The starting design is a 92-residue minibinder modelled against a bacterial ParB/Sulfiredoxin domain-containing protein. Every structure and binding effect described here is computed, and none comes from measurement.

Target sequence: MSKKYIELPVKDWPNFEMSWDLTASAQHFSDDGISQDDFSLAYKEPLLIAWVKMHELDNALYGHSIRKKEEIWSIGCKDKVAKVIAYCVENKQMTPAHIQPHKSLNAITIIGGNHRLAVCRALELEIIPVLIERIYENDLKNIINVDRVEEAI

Starting design: PPFEVDDDYSAESNIARLLIHARAQLQYLDVSDDNLDLAEELLEVVKEFIEREEKEDPDIKNDPKFNRMKQAYRKLERLAKRLRRRRRRRRQ

Backbone model:
């Protein structure tokens, strides 16, 4: 457990850079607690990788998904945030968060990866990758500007 | 509809997908009415799929994969009901 990072101010974090695992085989790690078999049943093809501006994503989040960098220790699960920090300090590649746009709501929900997004906010990253189902690509583009979309490796 | 079912996917795949999306809405420490409303809408779609599949294929009740998904649906439905009751009490 990486409990030493719990509630540590961002200025006191070890230096690290987010490194992203863009492979299809790792995508099930975006959704907490799901097995690879259940993920493969739910999604018959790999999710697309969309590169988006963090600010635009945050402004489009629906309901309780809206989070600010100052809220990193007050809203989410502190243990999970600390684990993300430890994972990145160990120079491991992180699976992008999984999101769903909702045309009818003109908004985006987070399907998995709330805590890695919280770390991205705290680091003030400008552009990040997210996972999205191919059927929602156009819906996403109608809600926010997407820098690029690519197939998973 | 606010949630797209993919007709190219099997009923089991659509159910599994919808359950992932519904569960995601319920995993916040203080679940909002918006997220609870969305989860309840997703679970209603799952319920309709389950009922339709059982009517159209009576033998599917013996399929272990289908039964696992019914149990996942029931667990999330009970959670959503508990959260809705908790929300109502907080408003009083």
């Amino acid at each position: 457990m990486s409990k030493k990072y719990i509630e540590l101010p961002v200025k006191d974090w070890p230096n690290f850079e987010m490194s992203w695992d863009l492979t299809a085989s790792a995508q099930h790690f975006s959704d907490d607690g799901i097995s690879q078999d259940d993920f493969s049943l739910a999604y018959k093809e790999p999710l697309l990788i969309a590169w988006v501006k963090m600010h635009e994503l945050d402004n489009a989040l629906y309901g309780h998904s809206i989070r600010k960098k100052e809220e990193i220790w007050s809203i989410g699960c502190k243990d999970k945030v600390a684990k993300v920090i430890a994972y990145c300090v160990e120079n491991k590649q992180m699976t992008p968060a999984h999101i769903q746009p909702h045309k009818s709501l003109n908004a985006i929900t987070i399907i998995g990866g709330n805590h890695r997004l919280a770390v991205c906010r705290a680091l003030e990253l400008e552009i990040i990758p997210v996972l999205i189902e191919r059927i929602y690509e156009n819906d996403l583009k109608n809600i926010i500007n997407v820098d690029r979309v690519e197939e998973a490796i | 509809p606010p949630f797209e079912v993919d007709d190219d996917y099997s009923a089991e795949s659509n159910i599994a997908r919808l359950l992932i999306h519904a569960r995601a809405q319920l995993q916040y420490l203080d679940v909002s009415d918006d997220n609870l409303d969305l989860a309840e809408e997703l679970l209603e779609v799952v319920k309709e799929f389950i009922e339709r599949e059982e009517k159209e294929d009576p033998d599917i009740k013996n399929d272990p994969k289908f039964n696992r998904m019914k149990q996942a649906y029931r667990k999330l439905e009970r959670l959503a009901k508990r959260l809705r009751r908790r929300r109502r009490r907080r408003r009083q």

The binder's first helix runs from the target's Leu41 and Ala42, past Tyr43, to the strand residues Gln100, Thr109 and Ile111. The following loop and second helix meet the target's Tyr62, His64 and Ser65, while the fourth helix reaches its Asp38 and Leu41. Each round swaps binder residues in the template, the best design so far.

## Round 1: Gln25, Asp30 and Asp34

This round combines p.Gln25Arg, p.Asp30Val and p.Asp34Glu. Gln25 rests on the target's Thr109, Asp34 on its Tyr62, and Asp30 has no lasting contact. Which is predicted to bind more tightly, variant or template?

The template. Arg25 hydrogen-bonds to the target's His102 and Thr109, Val30 to His64 through its backbone, and Glu34 to Tyr62. Lost packing elsewhere, including binder Phe3 on target His102, may outweigh these bonds, but no single swap can be blamed.

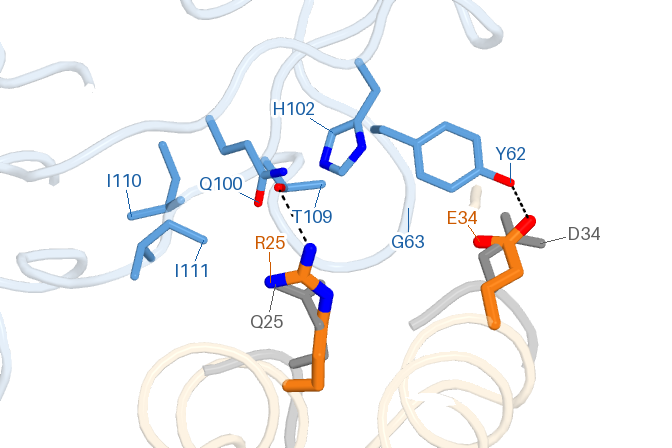
The sites of p.Gln25Arg and p.Asp34Glu, with old side chains gray, new ones orange, and target residues including Tyr62, His102 and Thr109 blue. Dashes in these pictures mark polar contacts in a single prediction; the text follows the consensus of the predictions, so the two can differ.

## Round 2: Asp34

The binder's Asp34 lies against the target's Tyr62. Would p.Asp34Gly make predicted binding worse or better?

Neither, so the template stays. Glycine only grazes Tyr62, while the backbones of binder Glu4 and Ser32 gain hydrogen bonds to the target. The aspartate side chain seems dispensable.

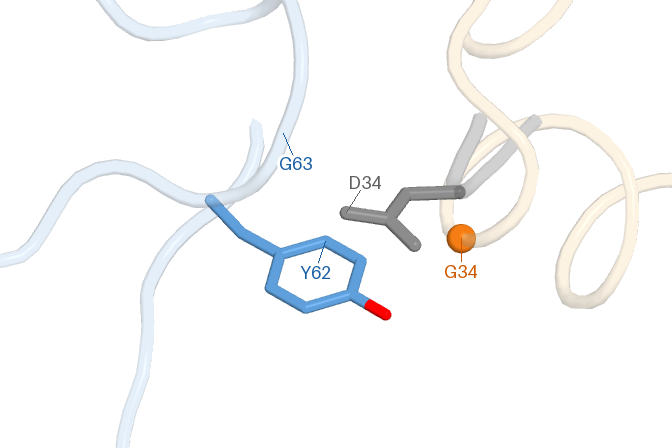
The p.Asp34Gly site with target Tyr62 and Gly63.

## Round 3: Tyr28

The binder's Tyr28 packs against the target's His64 and Ser65 and hydrogen-bonds to the latter. With p.Tyr28Lys, is modelled binding stronger or weaker?

Weaker, and the swap is dropped. Lysine merely brushes the target's Ser65, Ile110 and Asn114. A thin, flexible chain probably cannot replace the ring's broad surface.

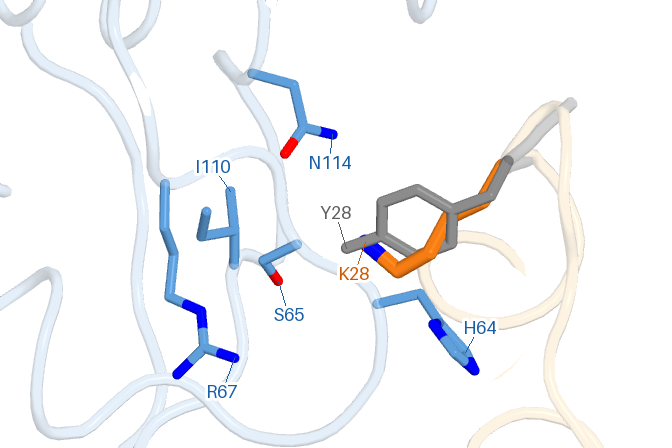
The p.Tyr28Lys site with target His64, Ser65, Ile110 and Asn114.

## Round 4: Tyr28

Next, p.Tyr28Arg replaces the same ring on the target's His64 and Ser65. Is the binder expected to bind any differently?

Yes, more weakly, so tyrosine stays. Arginine keeps a hydrogen bond to Ser65 but loses the packing, which suggests that the bond alone is insufficient.

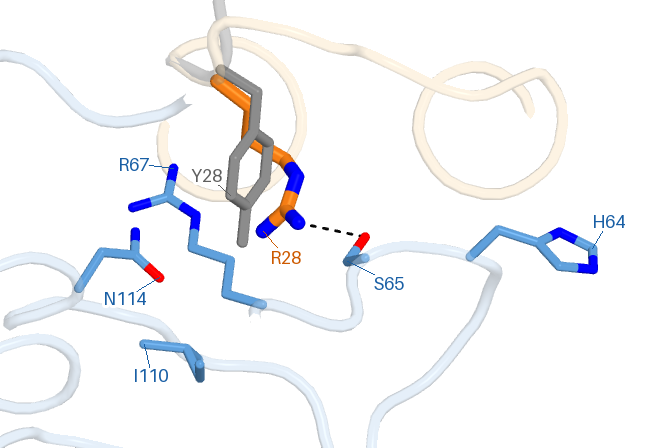
The p.Tyr28Arg site with target His64, Ser65 and Arg67.

## Round 5: Tyr9

The swap p.Tyr9Phe removes the hydroxyl from a binder ring resting on the target's Lys44. Which version has the tighter predicted binding?

They look equivalent, and the template stands. Phe9 has no persistent target contact, so the packing on Lys44 appears to contribute little.

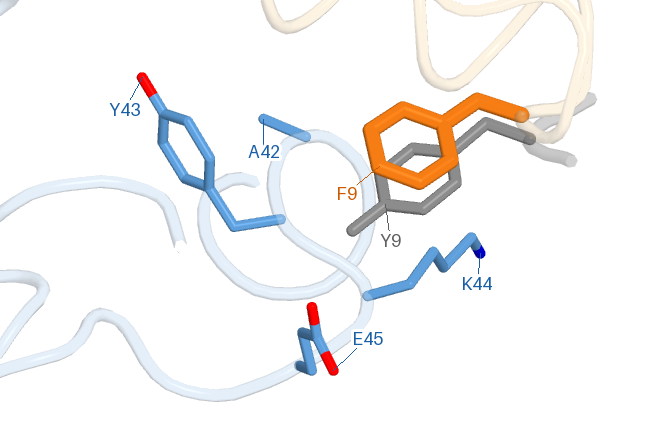
The p.Tyr9Phe site with target Tyr43, Lys44 and Glu45.

## Round 6: Ser13

The binder's Ser13 sits against the target's Leu41, hydrogen-bonding to its backbone and to Lys44. Would p.Ser13Thr worsen or improve modelled binding?

It does neither and is not kept. Threonine retains the Leu41 contacts and adds packing on the target's Ala42, but loses the Lys44 bond. The shared hydroxyl may explain the tolerance.

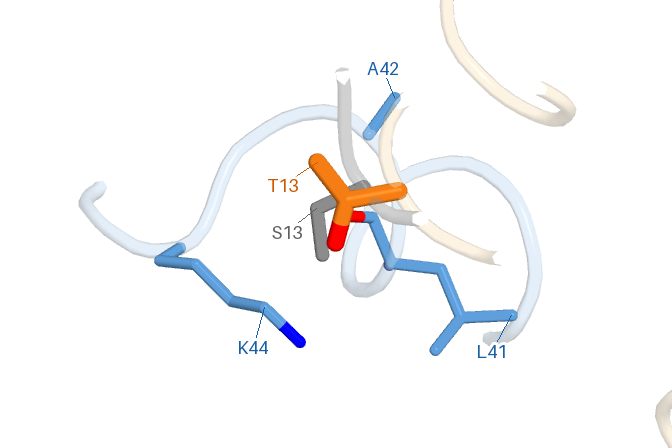
The p.Ser13Thr site with target Leu41, Ala42 and Lys44.

## Round 7: Tyr28

With p.Tyr28Glu, an acid replaces the binder ring that meets the target's His64 and Ser65. Is predicted binding stronger or weaker?

Weaker, so the template is unchanged. Glutamate packs on His64, forms a salt bridge with the target's Arg67 and hydrogen-bonds to its Asn114, but leaves Ser65. Since either charge fares worse here, the aromatic shape probably matters more than charge pairing.

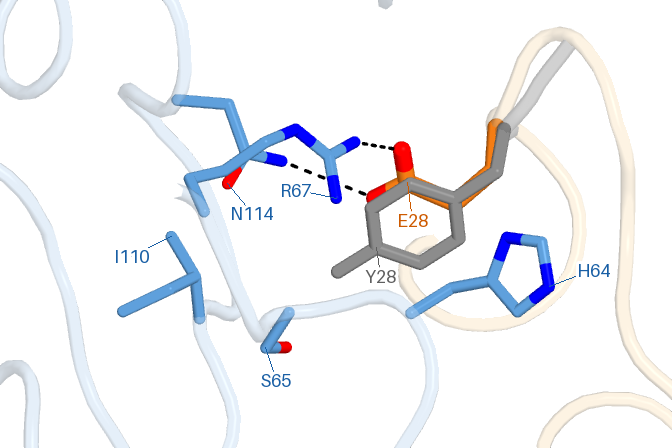
The p.Tyr28Glu site with target His64, Ser65, Arg67 and Asn114.

## Round 8: Asp34

The swap p.Asp34Ala shortens the binder side chain touching the target's Tyr62. Does computed binding change?

Essentially no, and aspartate remains. Alanine still rests on Tyr62. Together with the glycine result, this suggests that the position needs neither charge nor bulk.

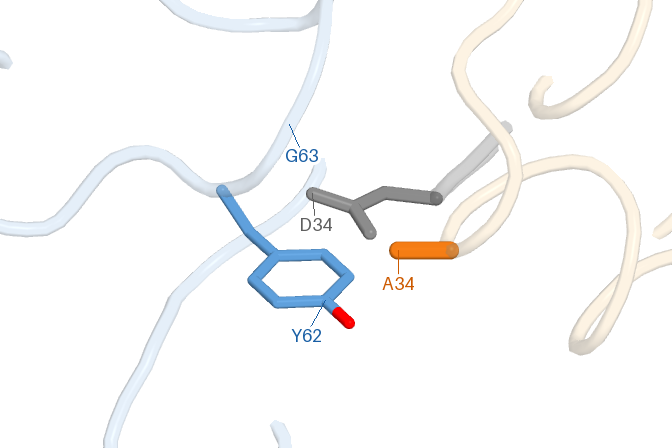
The p.Asp34Ala site with target Tyr62 and Gly63.

## Round 9: Gln25

The binder's Gln25 lies on the target's Thr109. Which is predicted to hold the target more tightly, the p.Gln25Ala variant or the template?

The template, by a wide margin. Ala25 makes no steady contact, and binder Ser13 and His21 lose hydrogen bonds to the target's Lys44 and Tyr43. A side chain long enough to reach Thr109 may help seat the whole helix.

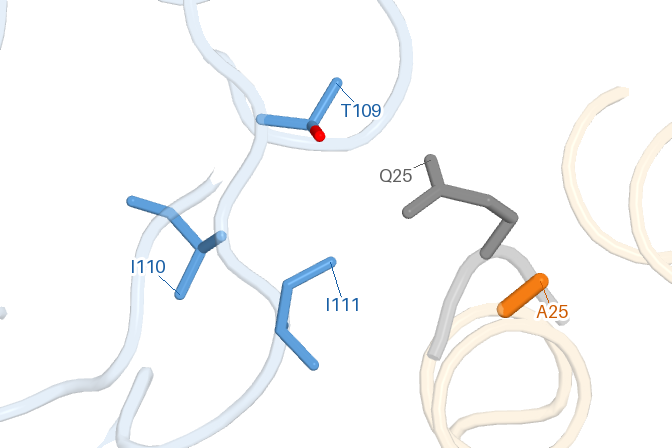
The p.Gln25Ala site with target Thr109, Ile110 and Ile111.

## Round 10: Asn35

The binder's Asn35 hydrogen-bonds to the backbone of the target's His64. Would p.Asn35Ser be worse or better for predicted binding?

Worse, and it is discarded. Serine keeps that bond, but binder Leu29 and Leu38 lose their packing on the target's Gly76 and Tyr62. The shorter side chain may shift this region as it reaches for the same partner.

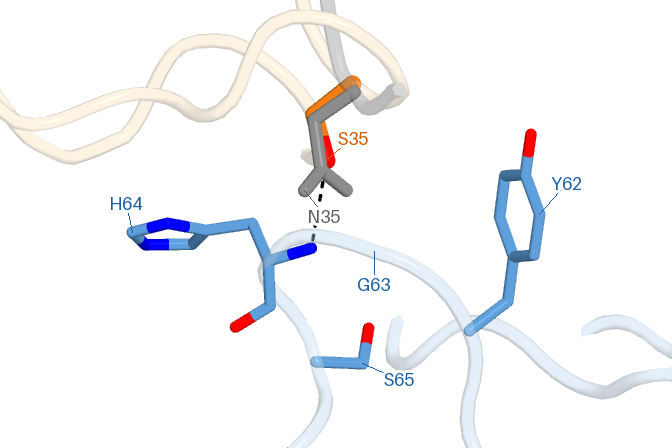
The p.Asn35Ser site with target Tyr62, Gly63 and His64.

## Round 11: His21

The binder's His21 hydrogen-bonds to the target's Tyr43 and Gln100 and packs against Gln100 and Ile111. Is modelled binding stronger or weaker with p.His21Thr?

Stronger, and this becomes the template. Threonine gives up the Tyr43 bond but keeps the Gln100 and Ile111 contacts. Binder Arg23 now packs on the target's Gly33 and Ile34, and binder Leu38 on its Leu105. The smaller side chain, offering both a hydroxyl and a methyl, may let the helix settle more snugly.

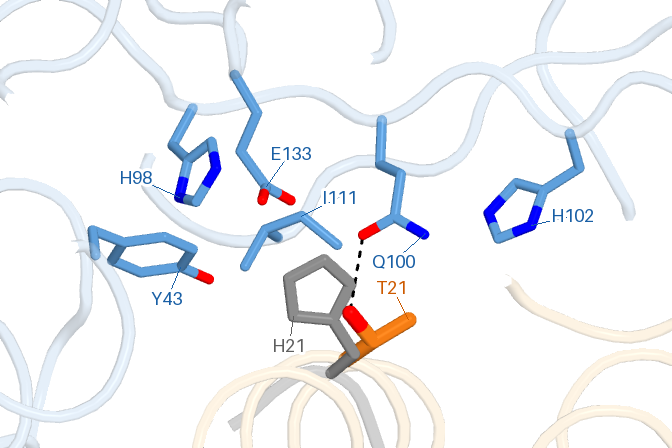
The p.His21Thr site with target Tyr43, Gln100 and Ile111.

## Round 12: Glu4

The binder's Glu4 lies near the target's Asp139, which is also negative. Does p.Glu4Lys alter predicted binding?

Yes, it strengthens it and joins p.His21Thr in the template. Lysine forms a salt bridge with Asp139 and packs on the target's Ile135 and Tyr136, with hydrogen bonds involving backbone atoms. Turning repulsion into attraction probably helps anchor the binder's N-terminal loop.

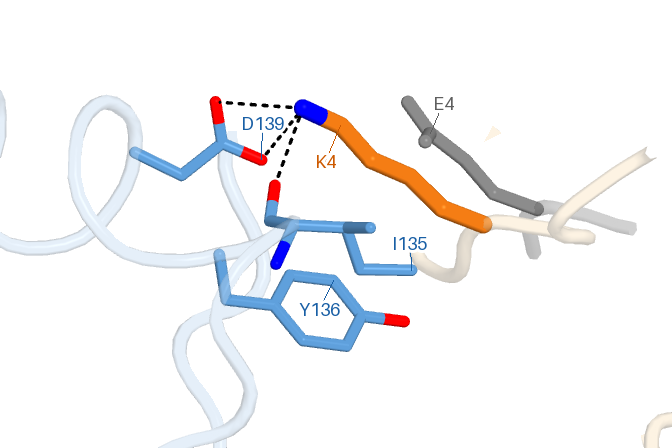
The p.Glu4Lys site with target Ile135, Tyr136 and Asp139.

## Round 13: Phe3, Asp6 and Ala16

Here p.Phe3Pro, p.Asp6Thr and p.Ala16Ile arrive together. Phe3 now only skims the target's Gln100 and Tyr136, Asp6 rests on its Ile135, and Ala16 on its Leu41 and Ala42. Does the variant or the template bind more tightly in the model?

The template does. Pro3 grazes the target's Ser104, Thr6 leaves Ile135, and Ile16 keeps alanine's partners. Binder Pro2 also loses a bond to target His102, and binder Thr21 its packing on Gln100. A displaced loop or a crowded helix could be responsible; the swaps cannot be separated.

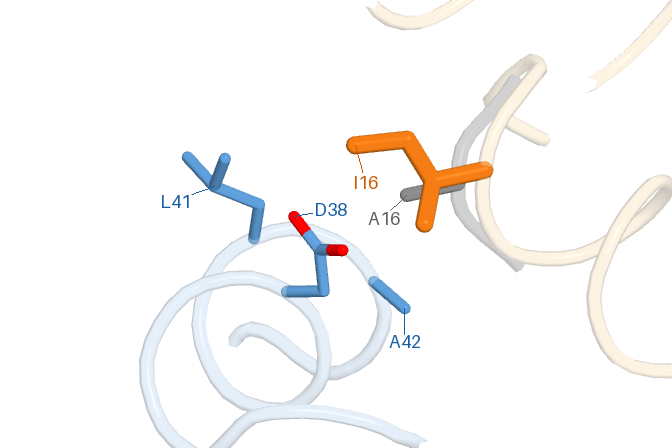
The p.Ala16Ile site with target Asp38, Leu41 and Ala42.

## Round 14: Met69

Met69, in the binder's fourth helix, leans on the target's Leu41. Would p.Met69Leu hurt or help predicted binding?

Neither, so methionine stays. Leucine also packs on Leu41, suggesting that either hydrophobic side chain serves.

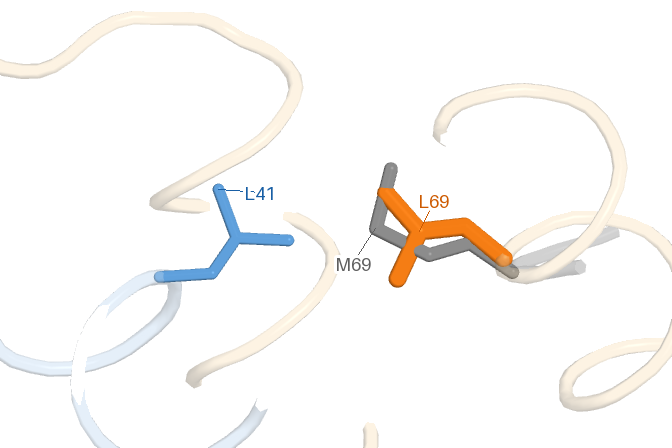
The p.Met69Leu site with target Leu41.

## Round 15: Asp6, Gln25 and Val46

This round brings p.Asp6Asn, p.Gln25Leu and p.Val46Ala. Asp6 touches the target's Ile135 and Gln25 its Thr109, while Val46 has no regular target partner. Is predicted binding stronger or weaker?

Stronger, and all three enter the template. Asn6 and Leu25 keep their predecessors' partners, and Ala46 still has none. Binder Tyr9 and Tyr28 gain hydrogen bonds to the target's Lys44 backbone and Asn114, though binder Lys4 loses its bond to Ile135. Leucine may suit the methyl of Thr109, and asparagine removes a charge beside hydrophobic Ile135, but no swap can be credited individually.

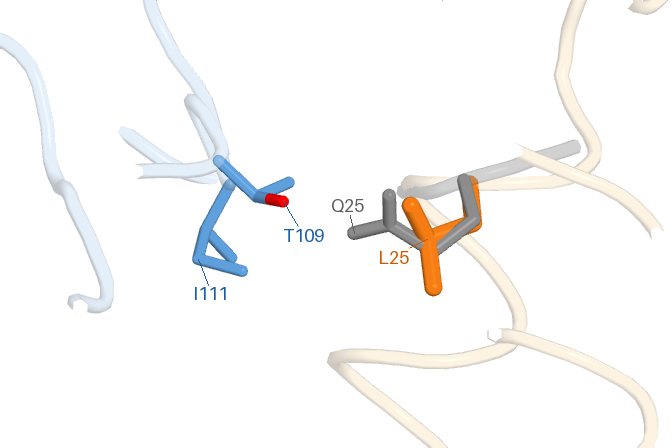
The p.Gln25Leu site with target Thr109 and Ile111.

## Round 16: Phe3, Tyr28 and Ser32

The swaps are p.Phe3Tyr, p.Tyr28Leu and p.Ser32Ala. Phe3 lightly touches the target's Gln100 and Tyr136. Tyr28 packs on its His64 and bonds to Asn114, and the backbone of Ser32 bonds to His64. Is binding expected to differ?

Yes, it weakens, and none is kept. Tyr3 only brushes the target's Tyr136, Leu28 scarcely reaches its Arg67 and Asn114, and Ala32 loses contact. Binder Asp30 and Asn35 also lose their bonds to His64. This fits the earlier results for Tyr28, although the other swaps may contribute.

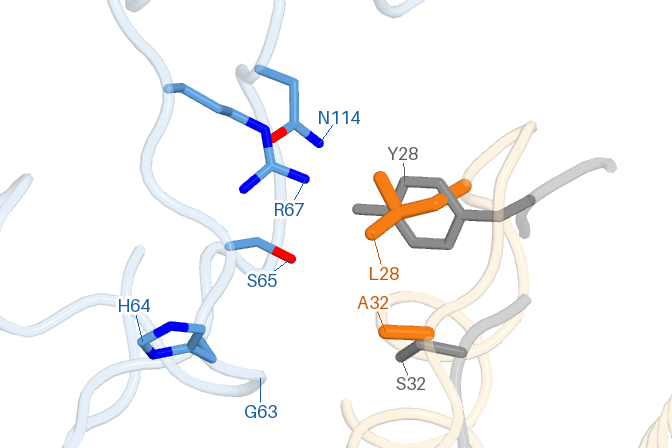
The sites of p.Tyr28Leu and p.Ser32Ala with target His64, Arg67 and Asn114.

## Round 17: Glu12

The swap p.Glu12Lys reverses a charge in the binder's first helix, at a residue without steady target contact. Which version is predicted to bind more tightly?

Neither has the edge, so the template stands. Lysine just grazes the target's Leu41 and finds no acidic partner, which probably explains why the reversal matters so little.

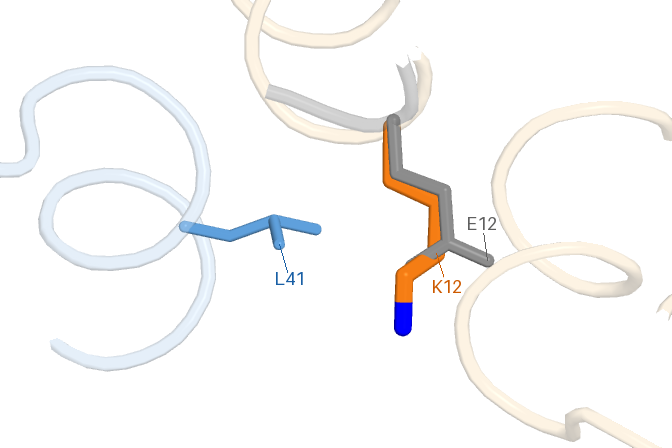
The p.Glu12Lys site with target Leu41.

## The final design

The best design comes from round 15 and carries p.Glu4Lys, p.Asp6Asn, p.His21Thr, p.Gln25Leu and p.Val46Ala. Its predicted binding is far better than that of the start, and its interface is modelled with confidence.

Final sequence: PPFKVNDDYSAESNIARLLITARALLQYLDVSDDNLDLAEELLEVAKEFIEREEKEDPDIKNDPKFNRMKQAYRKLERLAKRLRRRRRRRRQ

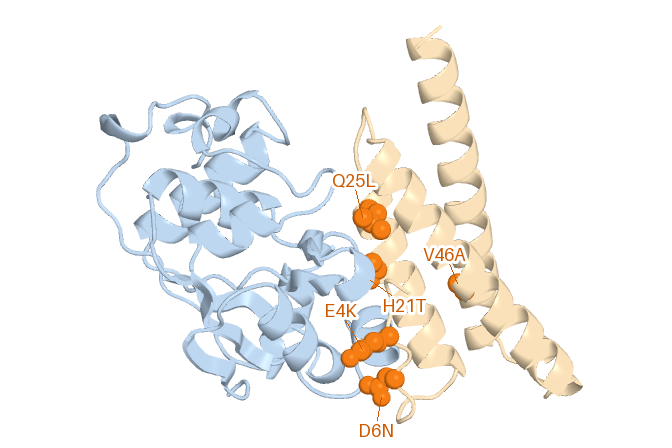
The whole final complex, with the target pale blue, the binder pale orange and the side chains that differ from the start as orange spheres.

## What this target wants

The predictions favor a closely seated first helix. At binder position 21, threonine suits the target's Gln100 and Ile111 better than histidine. Position 25 needs enough bulk to cover target Thr109, with leucine present in the best design. Binder Ala16, Ile20 and Ala24 supply hydrophobic packing, and binder Arg17 pairs with target Glu133, though none of these is tested alone.

On either side of that helix, the models favor lysine at binder position 4, facing target Asp139, and tyrosine at 28 and asparagine at 35, both against target His64. Binder positions 9, 12, 13, 34 and 69 tolerate the single swaps tried.

The predictions argue against an acid at position 4, alanine at 25, a charged chain at 28 and serine at 35. They also caution against trading close packing for extra hydrogen bonds or salt bridges.